Redesigning a small binder for a BON domain-containing protein from Rhizobium

The target was a BON domain-containing protein from an unclassified Rhizobium, and the binder was a 92-residue minibinder.

Target sequence: MVMPERNFHGLRPQSDLETPNGASLETRVANALAKDGSLDASNIVVIDVNGQITLRGAVSSKAEARRATEVAGSIDGVSSIVNDLEIVAGNG

Starting binder sequence: SNFFGLSEEKILIKKDKNGKPLVIADKGGEVKDIAKILAEKAKSITSKEELEEAVKEIVEKHPNAVGYEVVELPPDDPKYPLVWEVTIIFKN

Predicted complex (target, then binder):
């Protein structure tokens, strides 16, 4: 009685929404901000220069700006934050 | 600060309950590099006096820095029970 060789067929689709640890630091920070439920990250730009993360753009409150700096600073590989966010108190 | 020859730039240093630092430059131009240096040093700094000593060394080596002040601020987030503010005075 001989076991057949293993067959592999089909390819698994790649997930577009994964954030692997090998992704760039900018990508990992941007995804963490996007997943955070306590802030709207849609107007935040993340810029990495050698582990210093600049957050630029707009948030709707001081509390959101503070949260964004805290979330960004929690990501492995971030050495410091530059907070360049503006508070835009529109219909946000 | 004044627009004739001096400017102030600020760095916040927060520590969480485990002593992990979060270092934030607030819209600063000159302090970006200083914030990176402080992010490394703050891992081992446990007192305002140690922070003042680190800041003094950085300012003495900086071509444009002419003064500094370190204060402890009341925390505004229970995740970060310790907050220091570093103000650095630059000549233009």
């Amino acid at each position: 009685m001989v076991m057949p060789e293993r067959n592999f067929h089909g390819l698994r689709p790649q997930s577009d929404l994964e954030t692997p640890n090998g992704a760039s630091l900018e990508t990992r920070v941007a995804n963490a901000l996007a997943k955070d439920g306590s802030l709207d990250a849609s107007n935040i730009v993340v810029i990495d220069v050698n582990g210093q993360i600049t957050l630029r753009g707009a948030v709707s409150s001081k509390a959101e700006a503070r949260r964004a700096t805290e979330v960004a600073g929690s990501i492995d590989g971030v050495s410091s934050i530059v907070n360049d966010l503006e508070i835009v108190a529109g219909n946000g | 600060s004044n627009f004739f020859g001096l400017s102030e730039e600020k760095i916040l240093i927060k520590k969480d309950k485990n002593g992990k630092p979060l270092v934030i430059a607030d819209k600063g131009g000159e302090v970006k590099d200083i914030a990176k240096i402080l992010a490394e040093k703050a891992k081992s700094i446990t007192s305002k006096e140690e922070l003042e000593e680190a800041v003094k060394e950085i300012v003495e080596k900086h071509p444009n820095a002419v003064g500094y002040e370190v204060v402890e601020l009341p925390p505004d987030d229970p995740k970060y029970p310790l907050v220091w503010e570093v103000t650095i005075i630059f000549k233009n």

Every structure described here was computed, and so was the direction of every change in binding; none of it was checked by measurement.

The first mutant carried V23K. V23 sat in the binder's second strand, where its backbone hydrogen-bonded with the backbone of the target's I81. The substitution swapped a nonpolar side chain for a long, charged one. Adding V23K to the binder was predicted to make binding much weaker, so the parent sequence stayed as it was. The model found no placement of the mutant that could be trusted, so its new contacts are unknown. A likely reason is that a charged lysine was a poor match for a spot beside nonpolar I81.

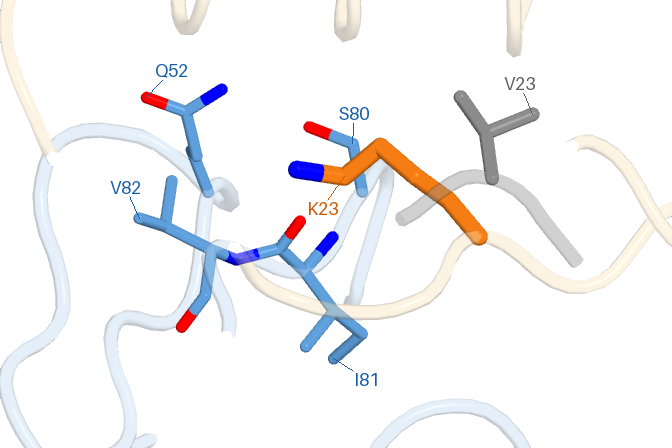
V23K laid onto the parent's pose, with the old side chain in gray, the new one in orange and the target's Q52, S80, I81 and V82 in blue. In every panel, a dashed line is a polar contact in that particular model; the discussion ignores those that don't recur across predictions.

The next mutant moved to the binder's first helix, with K32L. K32 made a backbone hydrogen bond to the target's Q52, and its side chain lay against V82 of the target. Leucine offered a nonpolar side chain in place of the charged one. The K32L mutation was predicted to compromise affinity for the target severely, and the parent sequence was kept. Again no reliable pose emerged. With V82 close by, a nonpolar residue looked reasonable on paper, so the parent's contacts do not explain the loss.

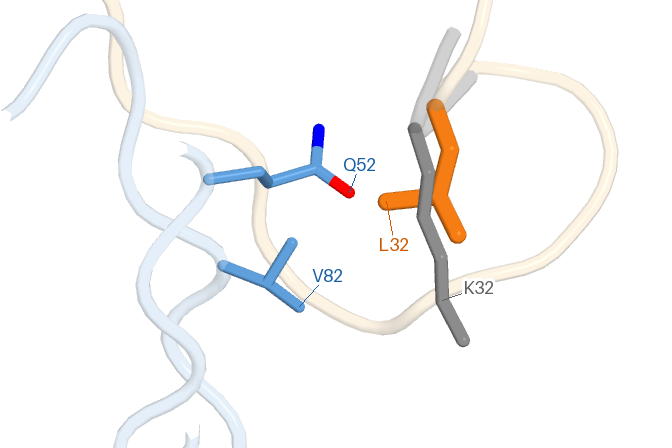
K32L, shown with the target's Q52 and V82.

Then came three substitutions at once: K27A, K36H and Y80L. K27, in a loop, was the busiest residue of the three. Its backbone paired with that of the target's N83, and its side chain lay against D84, hydrogen-bonded to the backbone of L85 and formed a salt bridge with E86. K36, on the first helix, rested against the target's Q52. Y80, in another loop, had no lasting contact with the target. Upon K27A, K36H and Y80L, the complex with the target was predicted to form far less readily, and the parent sequence did not change. The mutant's contacts could not be read with confidence. Losing the salt bridge to E86 may have mattered, but with three changes together the blame cannot be assigned.

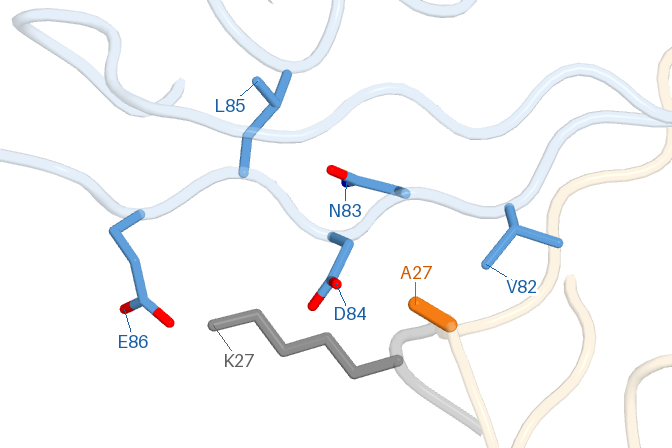
K27A laid onto the parent's pose, with the target's V82, N83, D84, L85 and E86.

K79D followed, a reversal of charge in the loop that also holds the binder's D76 and D77. K79 had no steady partner on the target. Due to K79D, the interaction was predicted to be undermined, though less drastically than in the mutants before it, and the parent sequence stood. No dependable pose came with it. Since K79 touched nothing consistently, the contacts do not account for this result.

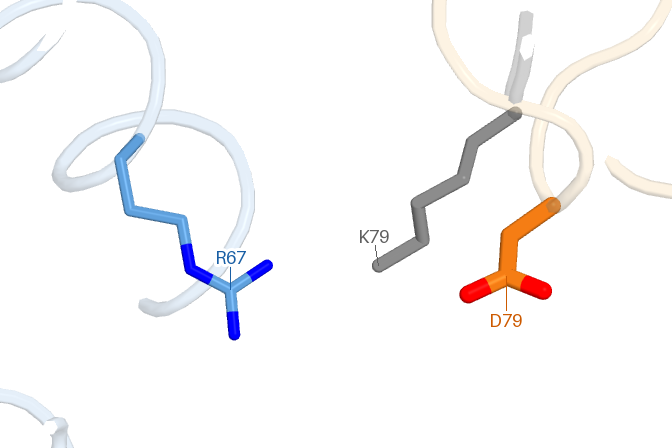
K79D, shown with the target's R67.

Another triple mutant combined V23L, A35H and K36Q. V23 still held its backbone bond with the target's I81, A35 on the first helix just brushed Q52 and S80, and K36 lay against Q52. For this binder, V23L, A35H and K36Q together were predicted to hinder binding strongly, and none was carried forward. The model could not settle on an interface. One possibility is that histidine was too bulky where small A35 had sat close to the target, but the three changes were never separated.

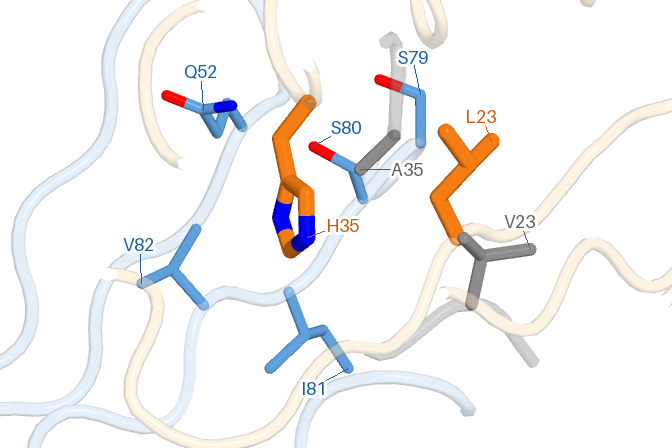
V23L and A35H, shown with the target's Q52, S79, S80, I81 and V82.

The next mutant returned to position 27 alone, with K27G. This removed the whole side chain, and with it the means of reaching D84, L85 and E86 on the target. Adding K27G to the binder was predicted to make binding tighter, and G27 became part of the parent sequence. The backbone bond with the target's N83 remained, while the salt bridge and the other side-chain contacts were gone. The contact list shows only losses, so it does not explain the gain; it suggests that the lysine's contacts were worth less than they appeared.

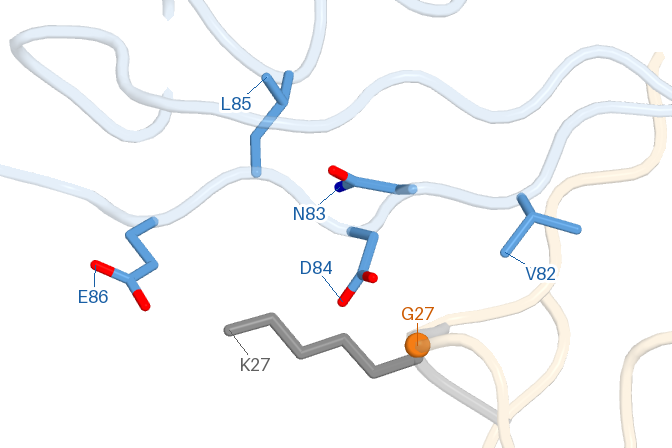
K27G, shown with the target's V82, N83, D84, L85 and E86.

One residue along the same loop, G28 grazed V82 and D84 of the target. The substitution was G28P, which put a compact, nonpolar ring where there had been no side chain. The G28P mutation was predicted to boost affinity for the target, and P28 joined the parent sequence. The proline now rested firmly against D84. That added contact is the probable source of the benefit.

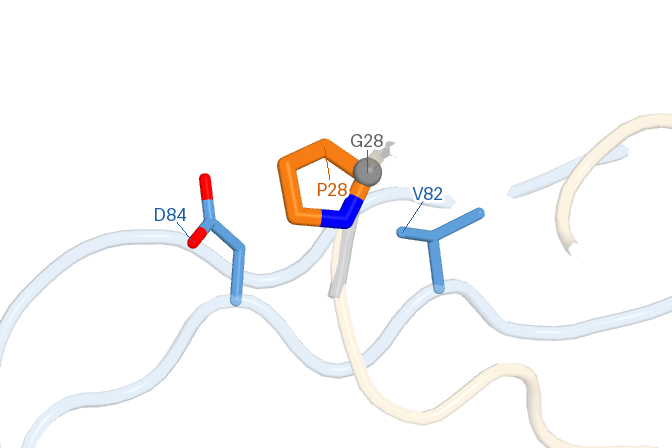
G28P, shown with the target's V82 and D84.

Position 28 was then changed again, with P28S. The proline's contact with the target's D84 was at stake, and serine is also small, but polar. Upon P28S, the complex with the target was predicted to form far less readily, so P28 stayed. No trustworthy pose was found. Serine lacks the proline's nonpolar surface, which may be what this spot needed.

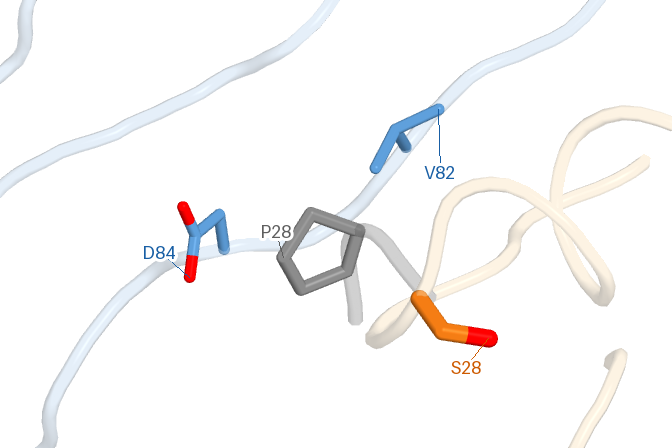
P28S laid onto the parent's pose, with the target's V82 and D84.

P28Y tested the same position with a large aromatic side chain in place of the one resting on D84. Due to P28Y, the interaction was predicted to be badly undermined, and the parent sequence again kept its proline. The new contacts could not be established. Tyrosine has plenty of surface to offer, so its size was probably the difficulty.

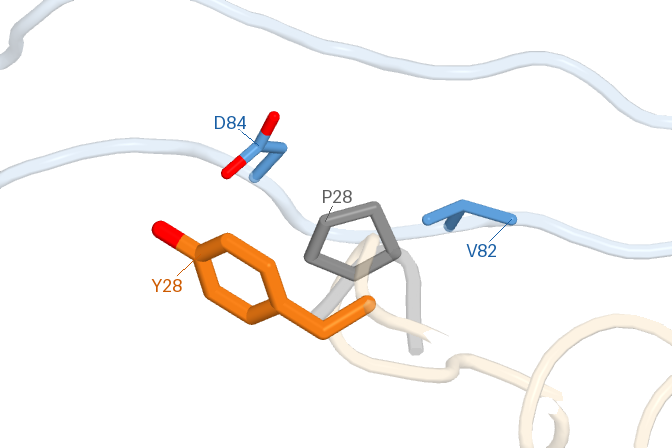
P28Y laid onto the parent's pose, with the target's V82 and D84.

Next came K32I, K36P and D77Q together. K32 now made only its backbone hydrogen bond to the target's Q52, and K36 lay against that same residue. D77, in a loop, lay against the target's E70 despite the two negative charges. For this binder, K32I, K36P and D77Q were predicted to hinder binding greatly, and the parent sequence was retained. This time the contacts could be read. I32 kept the backbone bond, Q77 still lay against E70 without the clash of charge, and the binder's L22 gained contact with the target's I81. P36, however, only skimmed Q52 and S80. That weakened contact is one suspect, but it hardly explains so large a drop, and the three changes were not tested apart.

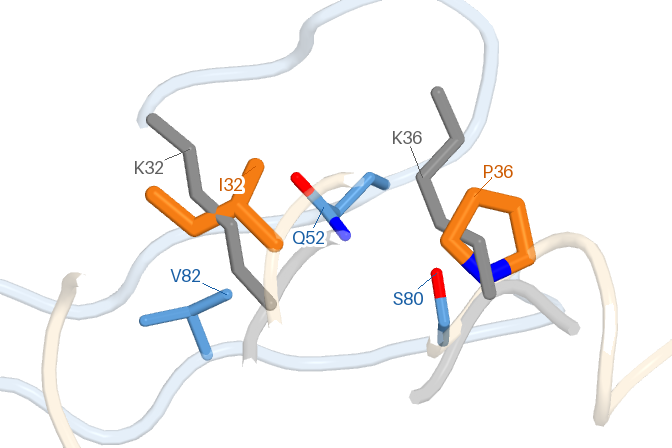
K32I and K36P, shown with the target's Q52, S80 and V82.

The mutant after that combined L22F, V23P and A35M. L22, in the second strand, lay against E70 and G73 of the target; its neighbor V23 made the backbone bond with I81; A35 brushed Q52 and S80. Adding L22F, V23P and A35M to the binder was predicted to make binding much weaker, and all three were dropped. No confident interface was available to inspect. Proline is poorly suited to backbone pairing, so V23P may have cost the bond with I81, although the larger side chains at 22 and 35 could equally have contributed.

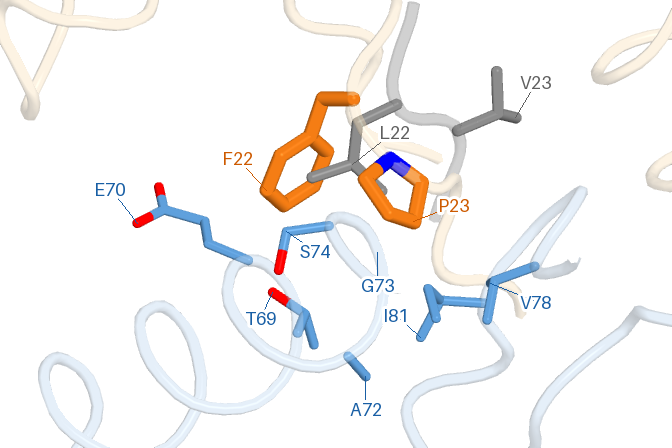
L22F and V23P laid onto the parent's pose, with the target's T69, E70, A72, G73, S74, V78 and I81.

K14N changed a residue in the binder's first strand. K14 formed a salt bridge with the target's E70, while sitting near the like charge of R66. Asparagine is polar but neutral. The K14N mutation was predicted to compromise affinity for the target heavily, and K14 was kept. The mutant had no pose worth reading. The likeliest reason is the loss of the positive charge that had paired with E70.

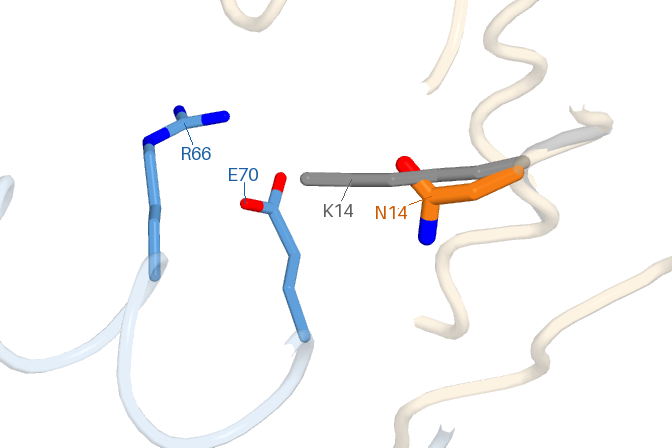
K14N laid onto the parent's pose, with the target's R66 and E70.

K32L was then tried a second time, now in a parent sequence that carried G27 and P28. K32 still made its backbone bond to the target's Q52. Upon K32L, the complex with the target was again predicted to form far less readily, and the lysine remained. As before, no reliable placement resulted. Two failures in two backgrounds suggest that leucine was a poor fit here, perhaps because of its bulk.

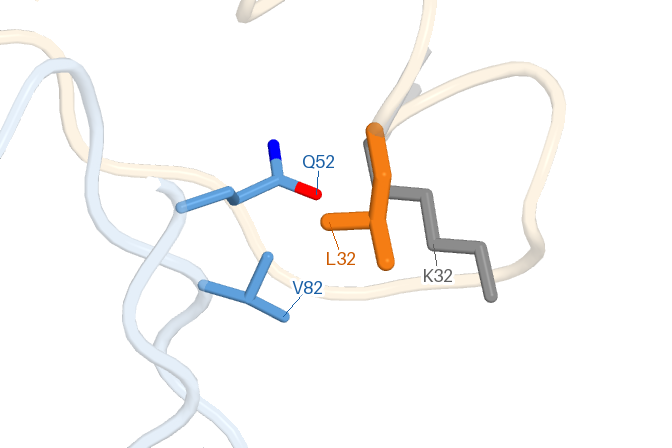
K32L laid onto the later parent's pose, with the target's Q52 and V82.

The following mutant held V23Y, A25S and D26G. V23 and A25, both in the second strand, shared in the backbone bonding: V23 with the target's I81, and A25 with I81 and N83. A25 also lay against V82, and D26, in the loop beyond, just reached N83. Due to V23Y, A25S and D26G, the interaction was predicted to be severely undermined, and the parent sequence was unchanged. The model gave no firm pose. Polar serine may have suited V82 less well than alanine did, but the trio hides which change did the harm.

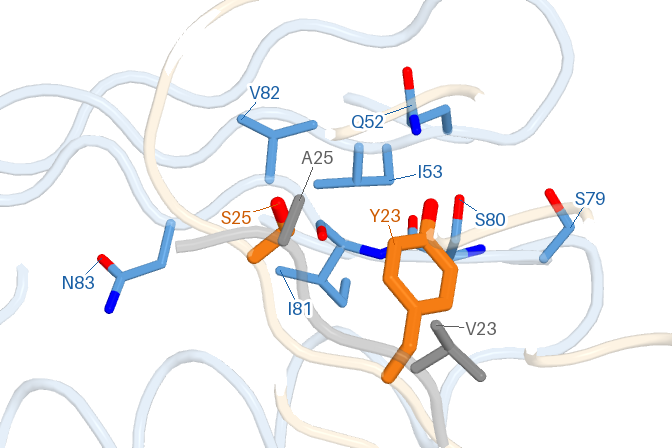
A25S and V23Y laid onto the parent's pose, with the target's Q52, I53, S79, S80, I81, V82 and N83.

K32A, E40K and P81V came next. K32 had its backbone bond to the target's Q52, while E40, on the same helix, and P81, in the fourth strand, had no lasting contact with the target. For this binder, K32A, E40K and P81V together were predicted to help binding, and all three entered the parent sequence. A32 kept the bond to Q52 and settled against V82, whereas K40 and V81 still touched nothing steadily. G27 lost its backbone bond with N83. Small, nonpolar alanine plausibly suited V82, but the gain belongs to the set, not to any one member.

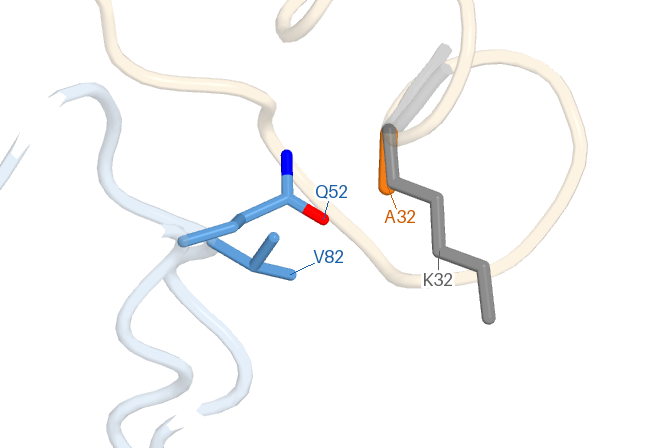
K32A, shown with the target's Q52 and V82.

The last mutant was G27K, which restored the original lysine in the new background. G27 by now only brushed V82 and N83 of the target. Adding G27K to the binder was predicted to make binding weaker, and G27 stayed. The lysine brushed the same two residues and did not regain its salt bridge with E86. The contacts were alike before and after, so they do not explain the loss, but it agrees with the earlier gain from K27G.

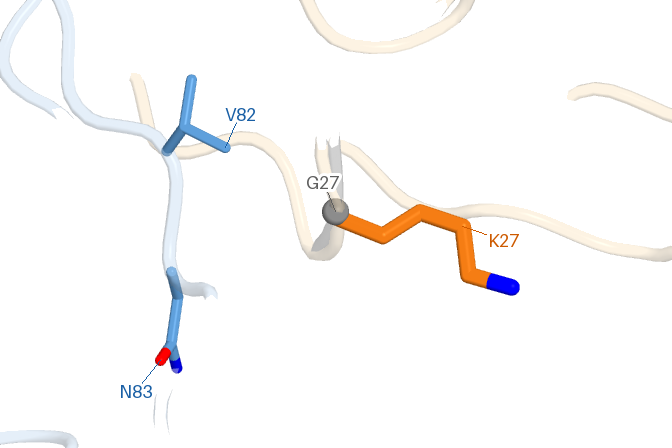
G27K, shown with the target's V82 and N83.

The best design was therefore the parent sequence carrying K27G, G28P, K32A, E40K and P81V, and it was predicted to bind far better than the starting binder.

Final binder sequence: SNFFGLSEEKILIKKDKNGKPLVIADGPGEVADIAKILAKKAKSITSKEELEEAVKEIVEKHPNAVGYEVVELPPDDPKYVLVWEVTIIFKN

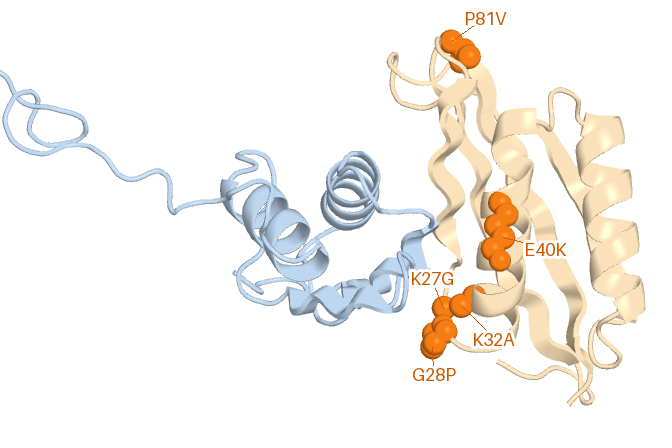
The whole final complex, with the target in pale blue, the binder in pale orange and the side chains that differ from the start as orange spheres.

What, then, does this target seem to want? The predictions favor a binder strand that pairs, backbone to backbone, with the target strand holding I81 and N83. V23 and A25 did that work. Lysine at 23 was costly on its own, and leucine, proline and tyrosine failed there only in company, so keeping valine is the cautious choice. Beside them, L22 and I24 offered nonpolar side chains to the target's helix, around T69, E70 and G73, and I24 also met I81.

Charge mattered at the edges. K14 paired with E70, and neutral asparagine was a poor substitute. D76 paired with R66 and was never varied. D77 sat near E70 with the same charge, yet its one replacement came in a losing trio, so that question stays open.

In the loop near D84, the predictions favor glycine at 27 and proline at 28: lysine lost to glycine in both comparisons, and glycine, serine and tyrosine all lost to proline. On the first helix, near Q52 and V82, leucine at 32 should be avoided, while alanine did well as part of a set. K36 lay against Q52, and its replacements all failed, though always alongside other changes. The broader lesson is to protect the strand pairing, match charge at E70 and R66, keep side chains compact near V82 and D84, and not assume that a residue with more contacts is a better one.